Client: What is the target?

Consultant: A DUF3347 domain-containing protein from Pedobacter, possibly just one domain of it. The site combines a helix with neighboring loops and strands.

Client: The target sequence is: MKKILFVAFLFATQMVSAQDKSVKSGALNAYLQLKDQLVVSDSLAAKVSSAQLSKLLKDMPVKANHPDTLAKLNSAKAKIVKYAASLSKTGNINLQRQYFEGISAEIWPLVNKTKGSTLYLQRCPMTGVKWLSLSKEIKNPYYPKNMLGCGTVIATSN

The starting design, a 93-residue minibinder, is: SEKEKRKKMLLKHLRAQFENFQEEIENSGYSREEALEEAKIIAVQAKKLLRHNGYGEISEEEVQELLKEMVDKGVSAEEAFEKLEKKIEEADQ

Here is the predicted structure of the unmutated complex.
Amino acid sequence: MKKILFVAFLFATQMVSAQDKSVKSGALNAYLQLKDQLVVSDSLAAKVSSAQLSKLLKDMPVKANHPDTLAKLNSAKAKIVKYAASLSKTGNINLQRQYFEGISAEIWPLVNKTKGSTLYLQRCPMTGVKWLSLSKEIKNPYYPKNMLGCGTVIATSN
Amino acid sequence: SEKEKRKKMLLKHLRAQFENFQEEIENSGYSREEALEEAKIIAVQAKKLLRHNGYGEISEEEVQELLKEMVDKGVSAEEAFEKLEKKIEEADQ
């Protein structure tokens, strides 16, 4: 009886964890696609990636041991969902980049403990704006035409 | 000095923003209303650079007015930027 209940509990825990990882991984991938599309000024693709980011984050569960931390993470998630929805409704690349700044300002604590590839939190020293990348290479998504190389890595996921 | 290097970089990027705005309104077929709305967006971007680099006393509205002159009076990006550069020089005094 205990062994059967223990196995059922572990199986249910694994299924929930696998679904959570898939949703979080999908949201992170949508963010990274959006970032790369802004680097090349592809405003049409950016609309699509941002709509998907908003949808996936809306459904993403947030976990934290402390109620204050949980509240902060849920607030950050809600802000990203709103900014990403707004980004998806405009074809104006400059306005898209303004919404992307709002997304990037909030996303790090939601994804910095995700297992998998190392994430690099990057920041442009001239403007203070941030973004995430899978590469240490600096490709600024806010000012790619004139400041593509403006950035430094300021944190890594681990 | 580090302040002079930072100011040179700031001026380079602000000039680029004005040049990019001029190119955008010339090449994108913007109506006057669309160009003026874009000027508001670019003014926000320029204000971010100004504030972060110690020139927060130059208002977003002042930058927007310079960009509006490019739309309404045909002022070049270089001419409009030179006015902004003068405001930066005055703020340093």

Consultant: The binder's first two helices face the target's helix around N94 and its loops around M126 and K145. All structures and binding changes here are computed, not measured. Each mutant is built on the best design so far, the incumbent, and its mutations carry forward only if it takes over.

Client: What about L10W with I41Q?

Consultant: The binder's L10, in helix 1, grazes target M126. I41, in helix 2, rests against target N94, and its backbone hydrogen-bonds to Q98. The pair is predicted to be very harmful. No reliable binding arrangement emerges, and neither mutation can be blamed individually.

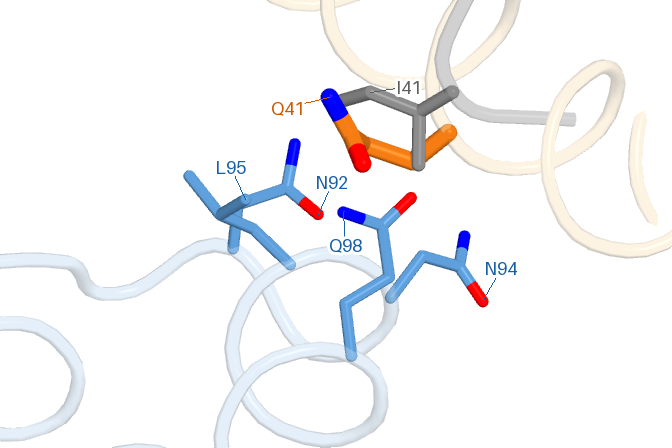
I41Q near target N92, N94, L95 and Q98, with the old side chain gray, the new one orange and the target blue. In every panel, a dashed line is a polar contact in that particular model; the text goes by what most predictions agree on, which may be fewer bonds.

Client: And K48S?

Consultant: K48, in helix 2, lies against target E101 and V129 and forms a salt bridge with E101. Predicted affinity is far lower. Serine only brushes target T127, probably lacking both the reach and the charge to engage E101.

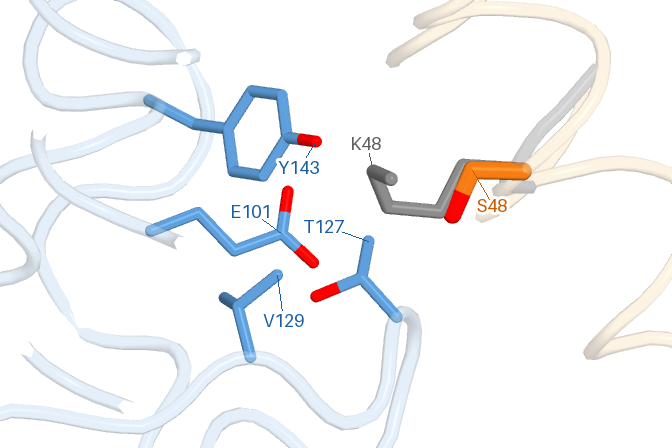
K48S with target E101, T127, V129 and Y143.

Client: How about Q17M with N53Q?

Consultant: Q17, in helix 1, skims target Y143, while N53, in helix 2, hydrogen-bonds to target M126's backbone. This mutant underperforms in silico. M17 settles against Y143 and Q53 keeps the backbone bond, but binder E23 loses its salt bridge to target K145, which may outweigh the added packing.

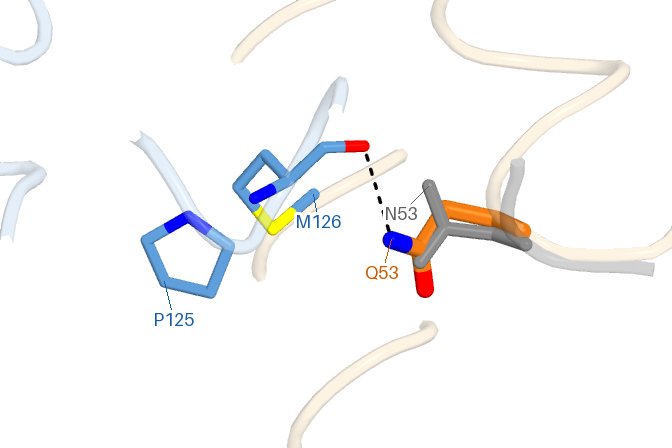
N53Q beside target P125 and M126.

Client: What do H13F and E85K do together?

Consultant: H13, in helix 1, sits against target M126 and M147; E85, in helix 4, has no lasting target contact. The pair is predicted to stabilize the complex and becomes the incumbent. F13 meets the same methionines, which plausibly prefer a nonpolar partner. K85 stays off the interface, though its contribution cannot be separated.

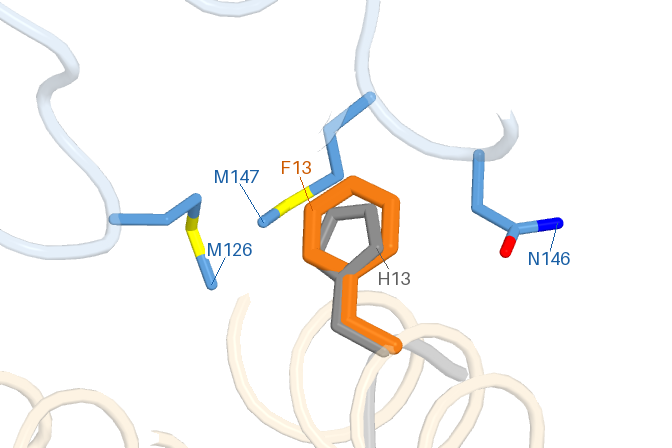
H13F with target M126, N146 and M147.

Client: Next, I42N?

Consultant: I42, in helix 2, has only a glancing contact with target N94. The mutation is predicted to be harmless but offers no gain, so isoleucine stays. Asparagine is just as peripheral, suggesting little depends on this side chain.

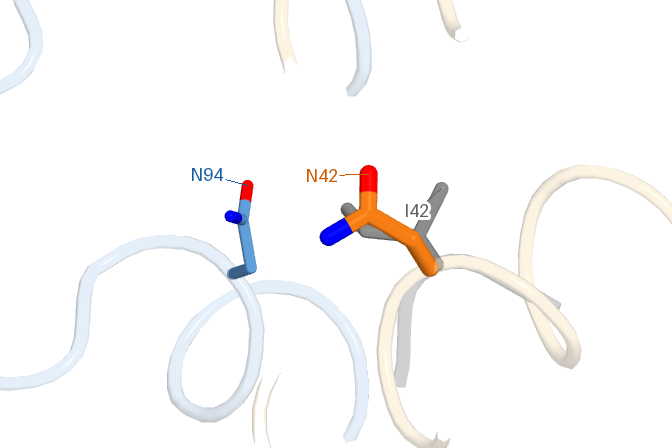
I42N near target N94.

Client: What happens with F13R?

Consultant: F13 nestles against target M126 and M147. Arginine is predicted to destabilize the complex severely. The binder shifts to another pose, where R13 forms a salt bridge with target E101 and hydrogen-bonds to T127's backbone. The methionine patch probably accommodates a charge poorly.

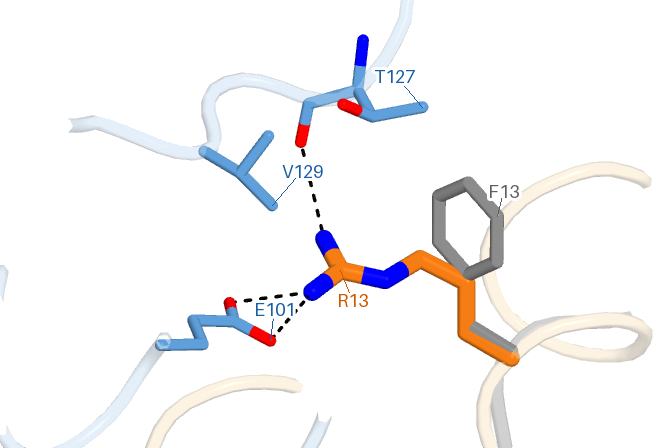
F13R with target E101, T127 and V129, the old binder overlaid on the new pose.

Client: And N20D?

Consultant: N20, in helix 1, leans on target K145 and hydrogen-bonds to it and N146. Predicted affinity rises, making this the incumbent. Aspartate keeps the packing and the N146 bond while forming a salt bridge with K145. The likely benefit is a complementary charge in nearly the same shape.

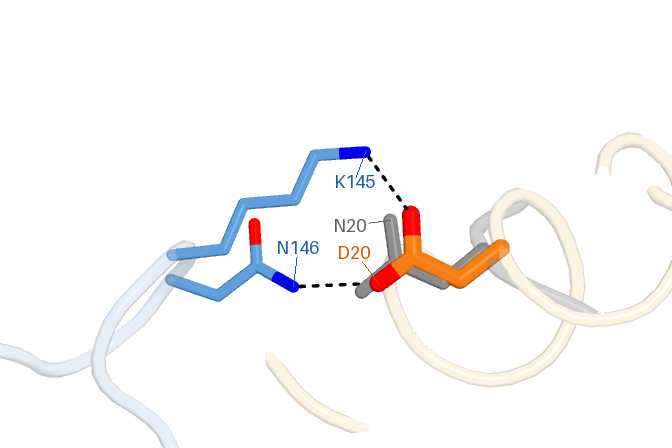
N20D with target K145 and N146.

Client: How does F13L fare?

Consultant: It replaces the ring lying against target M126 and M147. Predicted affinity is about unchanged, and F13 stays. Leucine covers both methionines too, so nonpolar character seems to matter more than aromaticity.

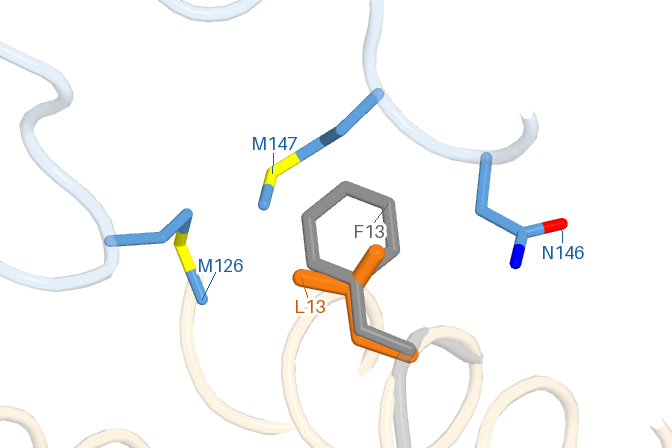
F13L with target M126, N146 and M147.

Client: Take K48N with L49Q.

Consultant: K48 pairs with target E101 and touches V129; its neighbor L49 rests on target M126 and T127. The mutant underperforms badly in silico. N48 loses steady contact, Q49 keeps T127 but trades M126 for a hydrogen bond to target Y143, and binder H52 loses its bond to target R123. Losing both the salt bridge and nonpolar cover could explain it.

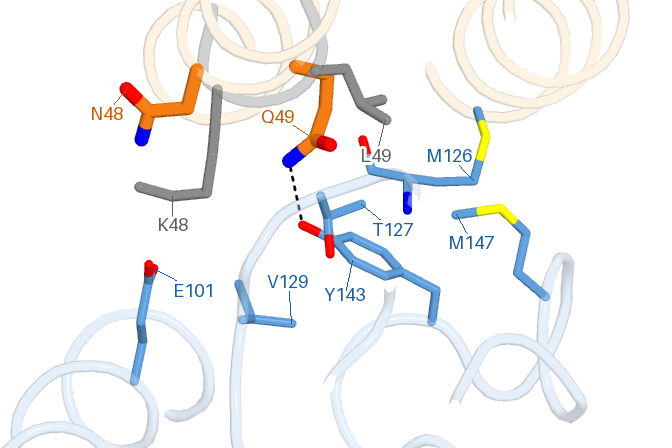
K48N and L49Q with target E101, M126, T127, V129, Y143 and M147.

Client: What about Q45E?

Consultant: Q45, in helix 2, lies against target N94. The mutation is predicted to be helpful and joins the incumbent. Glutamate hydrogen-bonds to target Q98 and Y143, probably because its carboxylate is a good acceptor for both. Binder H52 also shifts, exchanging bonds to target R123 and P125's backbone for one to T127's backbone.

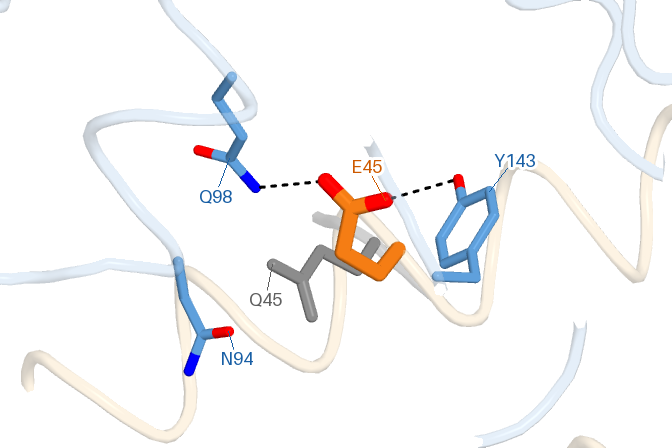
Q45E with target N94, Q98 and Y143.

Client: And I41Q alone?

Consultant: I41 now contacts target N94 and L95, with its backbone bonded to Q98. Predicted affinity falls sharply. Glutamine still touches L95 and hydrogen-bonds to Q98, but loses the packing against N94. A branched, nonpolar side chain apparently fits this helix face better.

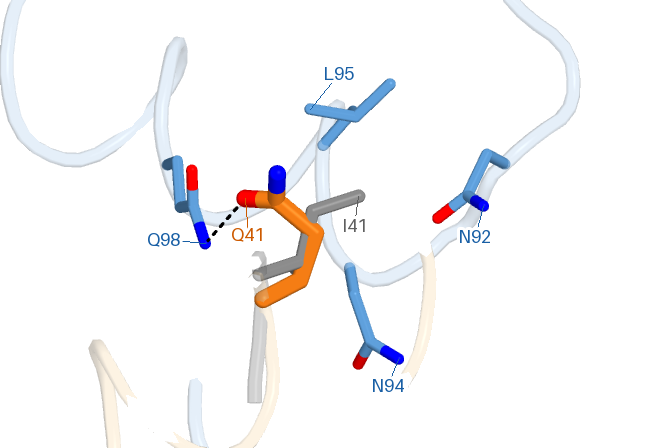
I41Q with target N92, N94, L95 and Q98.

Client: How about E24L with E45Y?

Consultant: E24, in helix 1, grazes target N94, and E45 bonds to target Q98 and Y143. Together the mutations are predicted to destabilize the complex greatly. L24 has no steady partner, while Y45 hydrogen-bonds to the target backbone and lies against N94, R97, Q98 and Y143. Those contacts don't readily explain the drop, though losing the carboxylate at 45 may contribute.

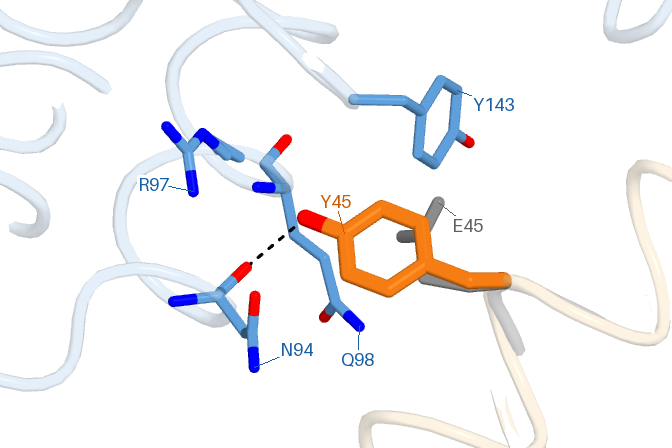
E45Y with target N94, R97, Q98 and Y143.

Client: What does I42P do?

Consultant: I42 only skims target N94. Proline is predicted to be neutral, so the incumbent stands. P42 makes no steady contact, and binder I41 and E45 lose their hydrogen bonds to target Q98, although I41 now leans against it. The contacts leave unclear why this costs so little.

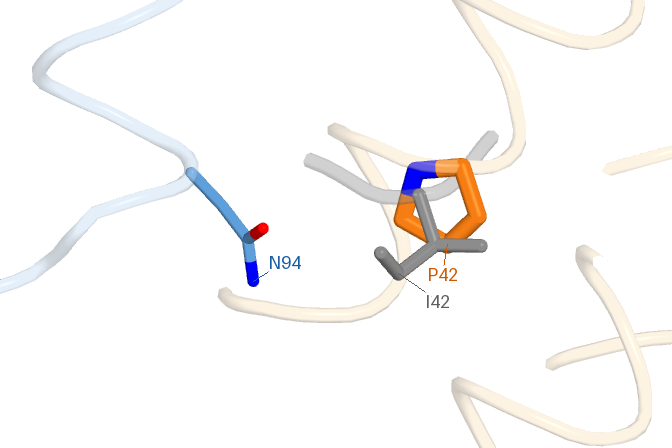
I42P near target N94.

Client: Now E45M with H52L?

Consultant: E45 bonds to target Q98 and Y143. H52, in helix 2, lies along target M126, T127 and G128 and hydrogen-bonds to T127's backbone. Predicted affinity is much lower. Both replacements make only faint contact, and binder L49 loses M126. Removing polar anchors from both positions is a plausible cause.

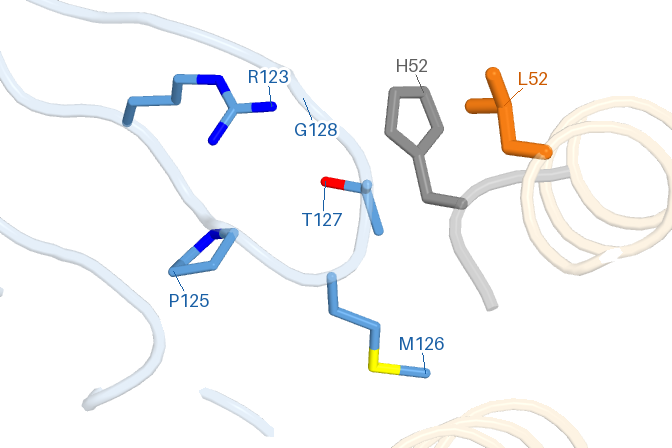
H52L with target R123, P125, M126, T127 and G128.

Client: And E45M by itself?

Consultant: This changes only the glutamate bonded to target Q98 and Y143. It is predicted to be harmful, though less so than the pair. Methionine rests against target N94 and Y143 without those bonds, suggesting that packing cannot replace the carboxylate.

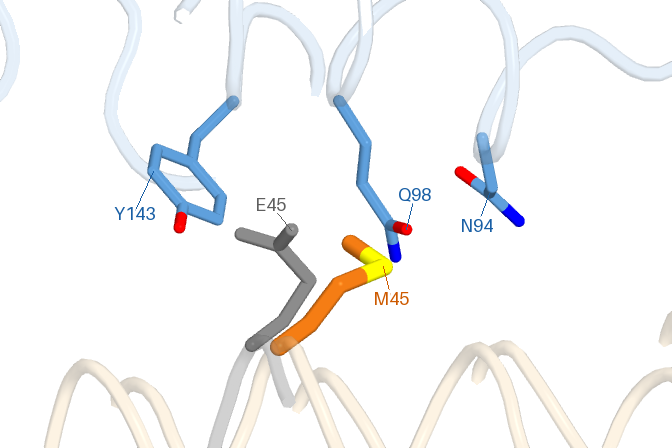
E45M with target N94, Q98 and Y143.

Client: What about L10A with K48M?

Consultant: L10 brushes target M126, while K48 pairs with target E101 and touches T127. In silico, the mutant underperforms by a wide margin and finds no dependable pose. Methionine offers length without charge, so a missing salt bridge would fit the other results at 48, but L10A may share the blame.

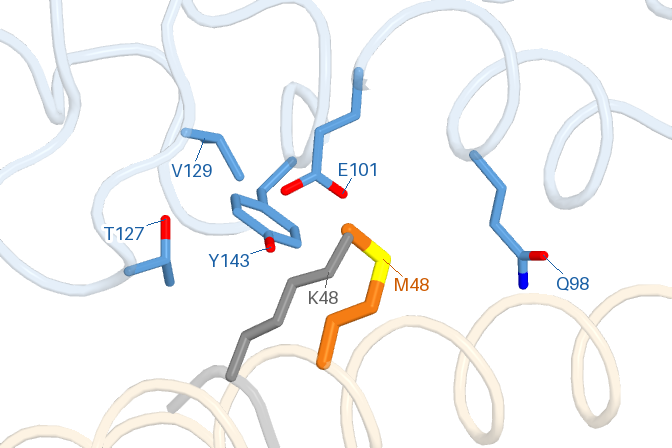
K48M with target Q98, E101, T127, V129 and Y143.

Client: And D20S with Y30F?

Consultant: D20 forms a salt bridge with target K145 and a hydrogen bond with N146; Y30, in a binder loop, grazes target N92. Predicted affinity is lower. S20 hardly reaches either partner, and F30 has no steady contact. The lost salt bridge is the likelier cause, though the two mutations aren't separated.

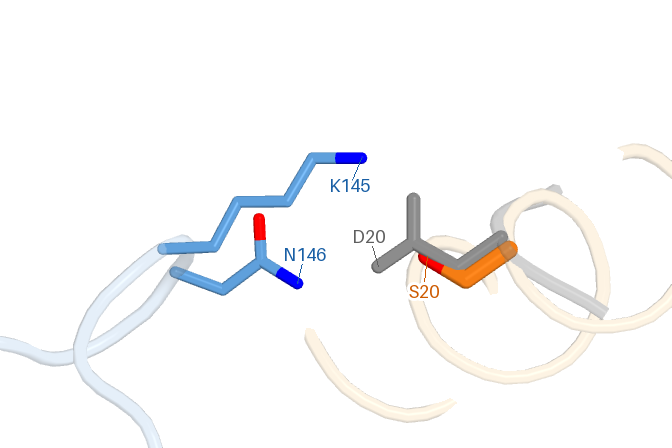
D20S with target K145 and N146.

Client: How does H52L do alone?

Consultant: H52 lines the target's M126 to G128 stretch and bonds to T127's backbone. The mutation is predicted to be highly harmful. Leucine touches only T127, which binder K48 no longer contacts. Histidine's flat, hydrogen-bonding ring probably fits this backbone in a way leucine cannot.

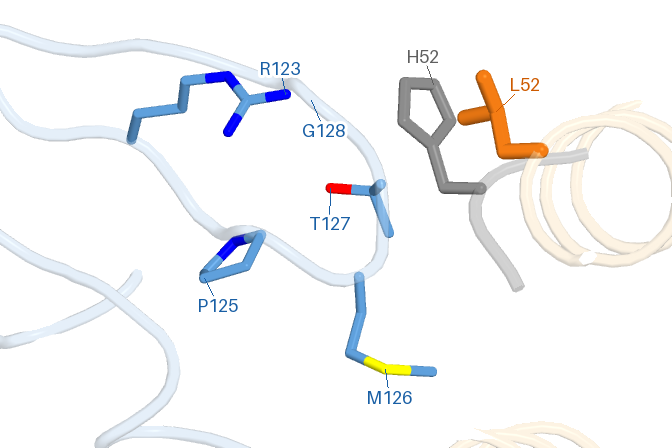
H52L beside target R123, P125, M126, T127 and G128.

Client: Which design is best overall?

Consultant: The one carrying H13F, N20D, Q45E and E85K. Its predicted affinity is far higher than the starting design's, and its interface is modelled with confidence. Its sequence is: SEKEKRKKMLLKFLRAQFEDFQEEIENSGYSREEALEEAKIIAVEAKKLLRHNGYGEISEEEVQELLKEMVDKGVSAEEAFEKLKKKIEEADQ

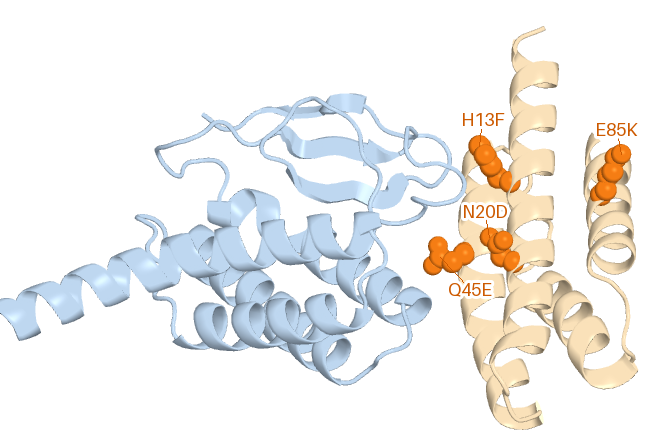
The final complex, with the target pale blue, the binder pale orange and side chains that differ from the start as orange spheres.

Client: What does this target want from a binder?

Consultant: On helix 1, the predictions favor phenylalanine or leucine at 13 against the target's methionines, and aspartate at 20 facing target K145. On helix 2, they favor isoleucine at 41 against target N94 and L95, glutamate at 45 for Q98 and Y143, lysine at 48 for E101, and histidine at 52 along T127. Binder M9, A16, E23, E38, V44, L49 and N53 complete the interface, but none is tested alone.

Position 42 tolerates both substitutions tried. The predictions argue against arginine at 13, glutamine at 41, removing the charge at 45 or 48, and leucine at 52. Added contacts help little when they displace a well-matched partner.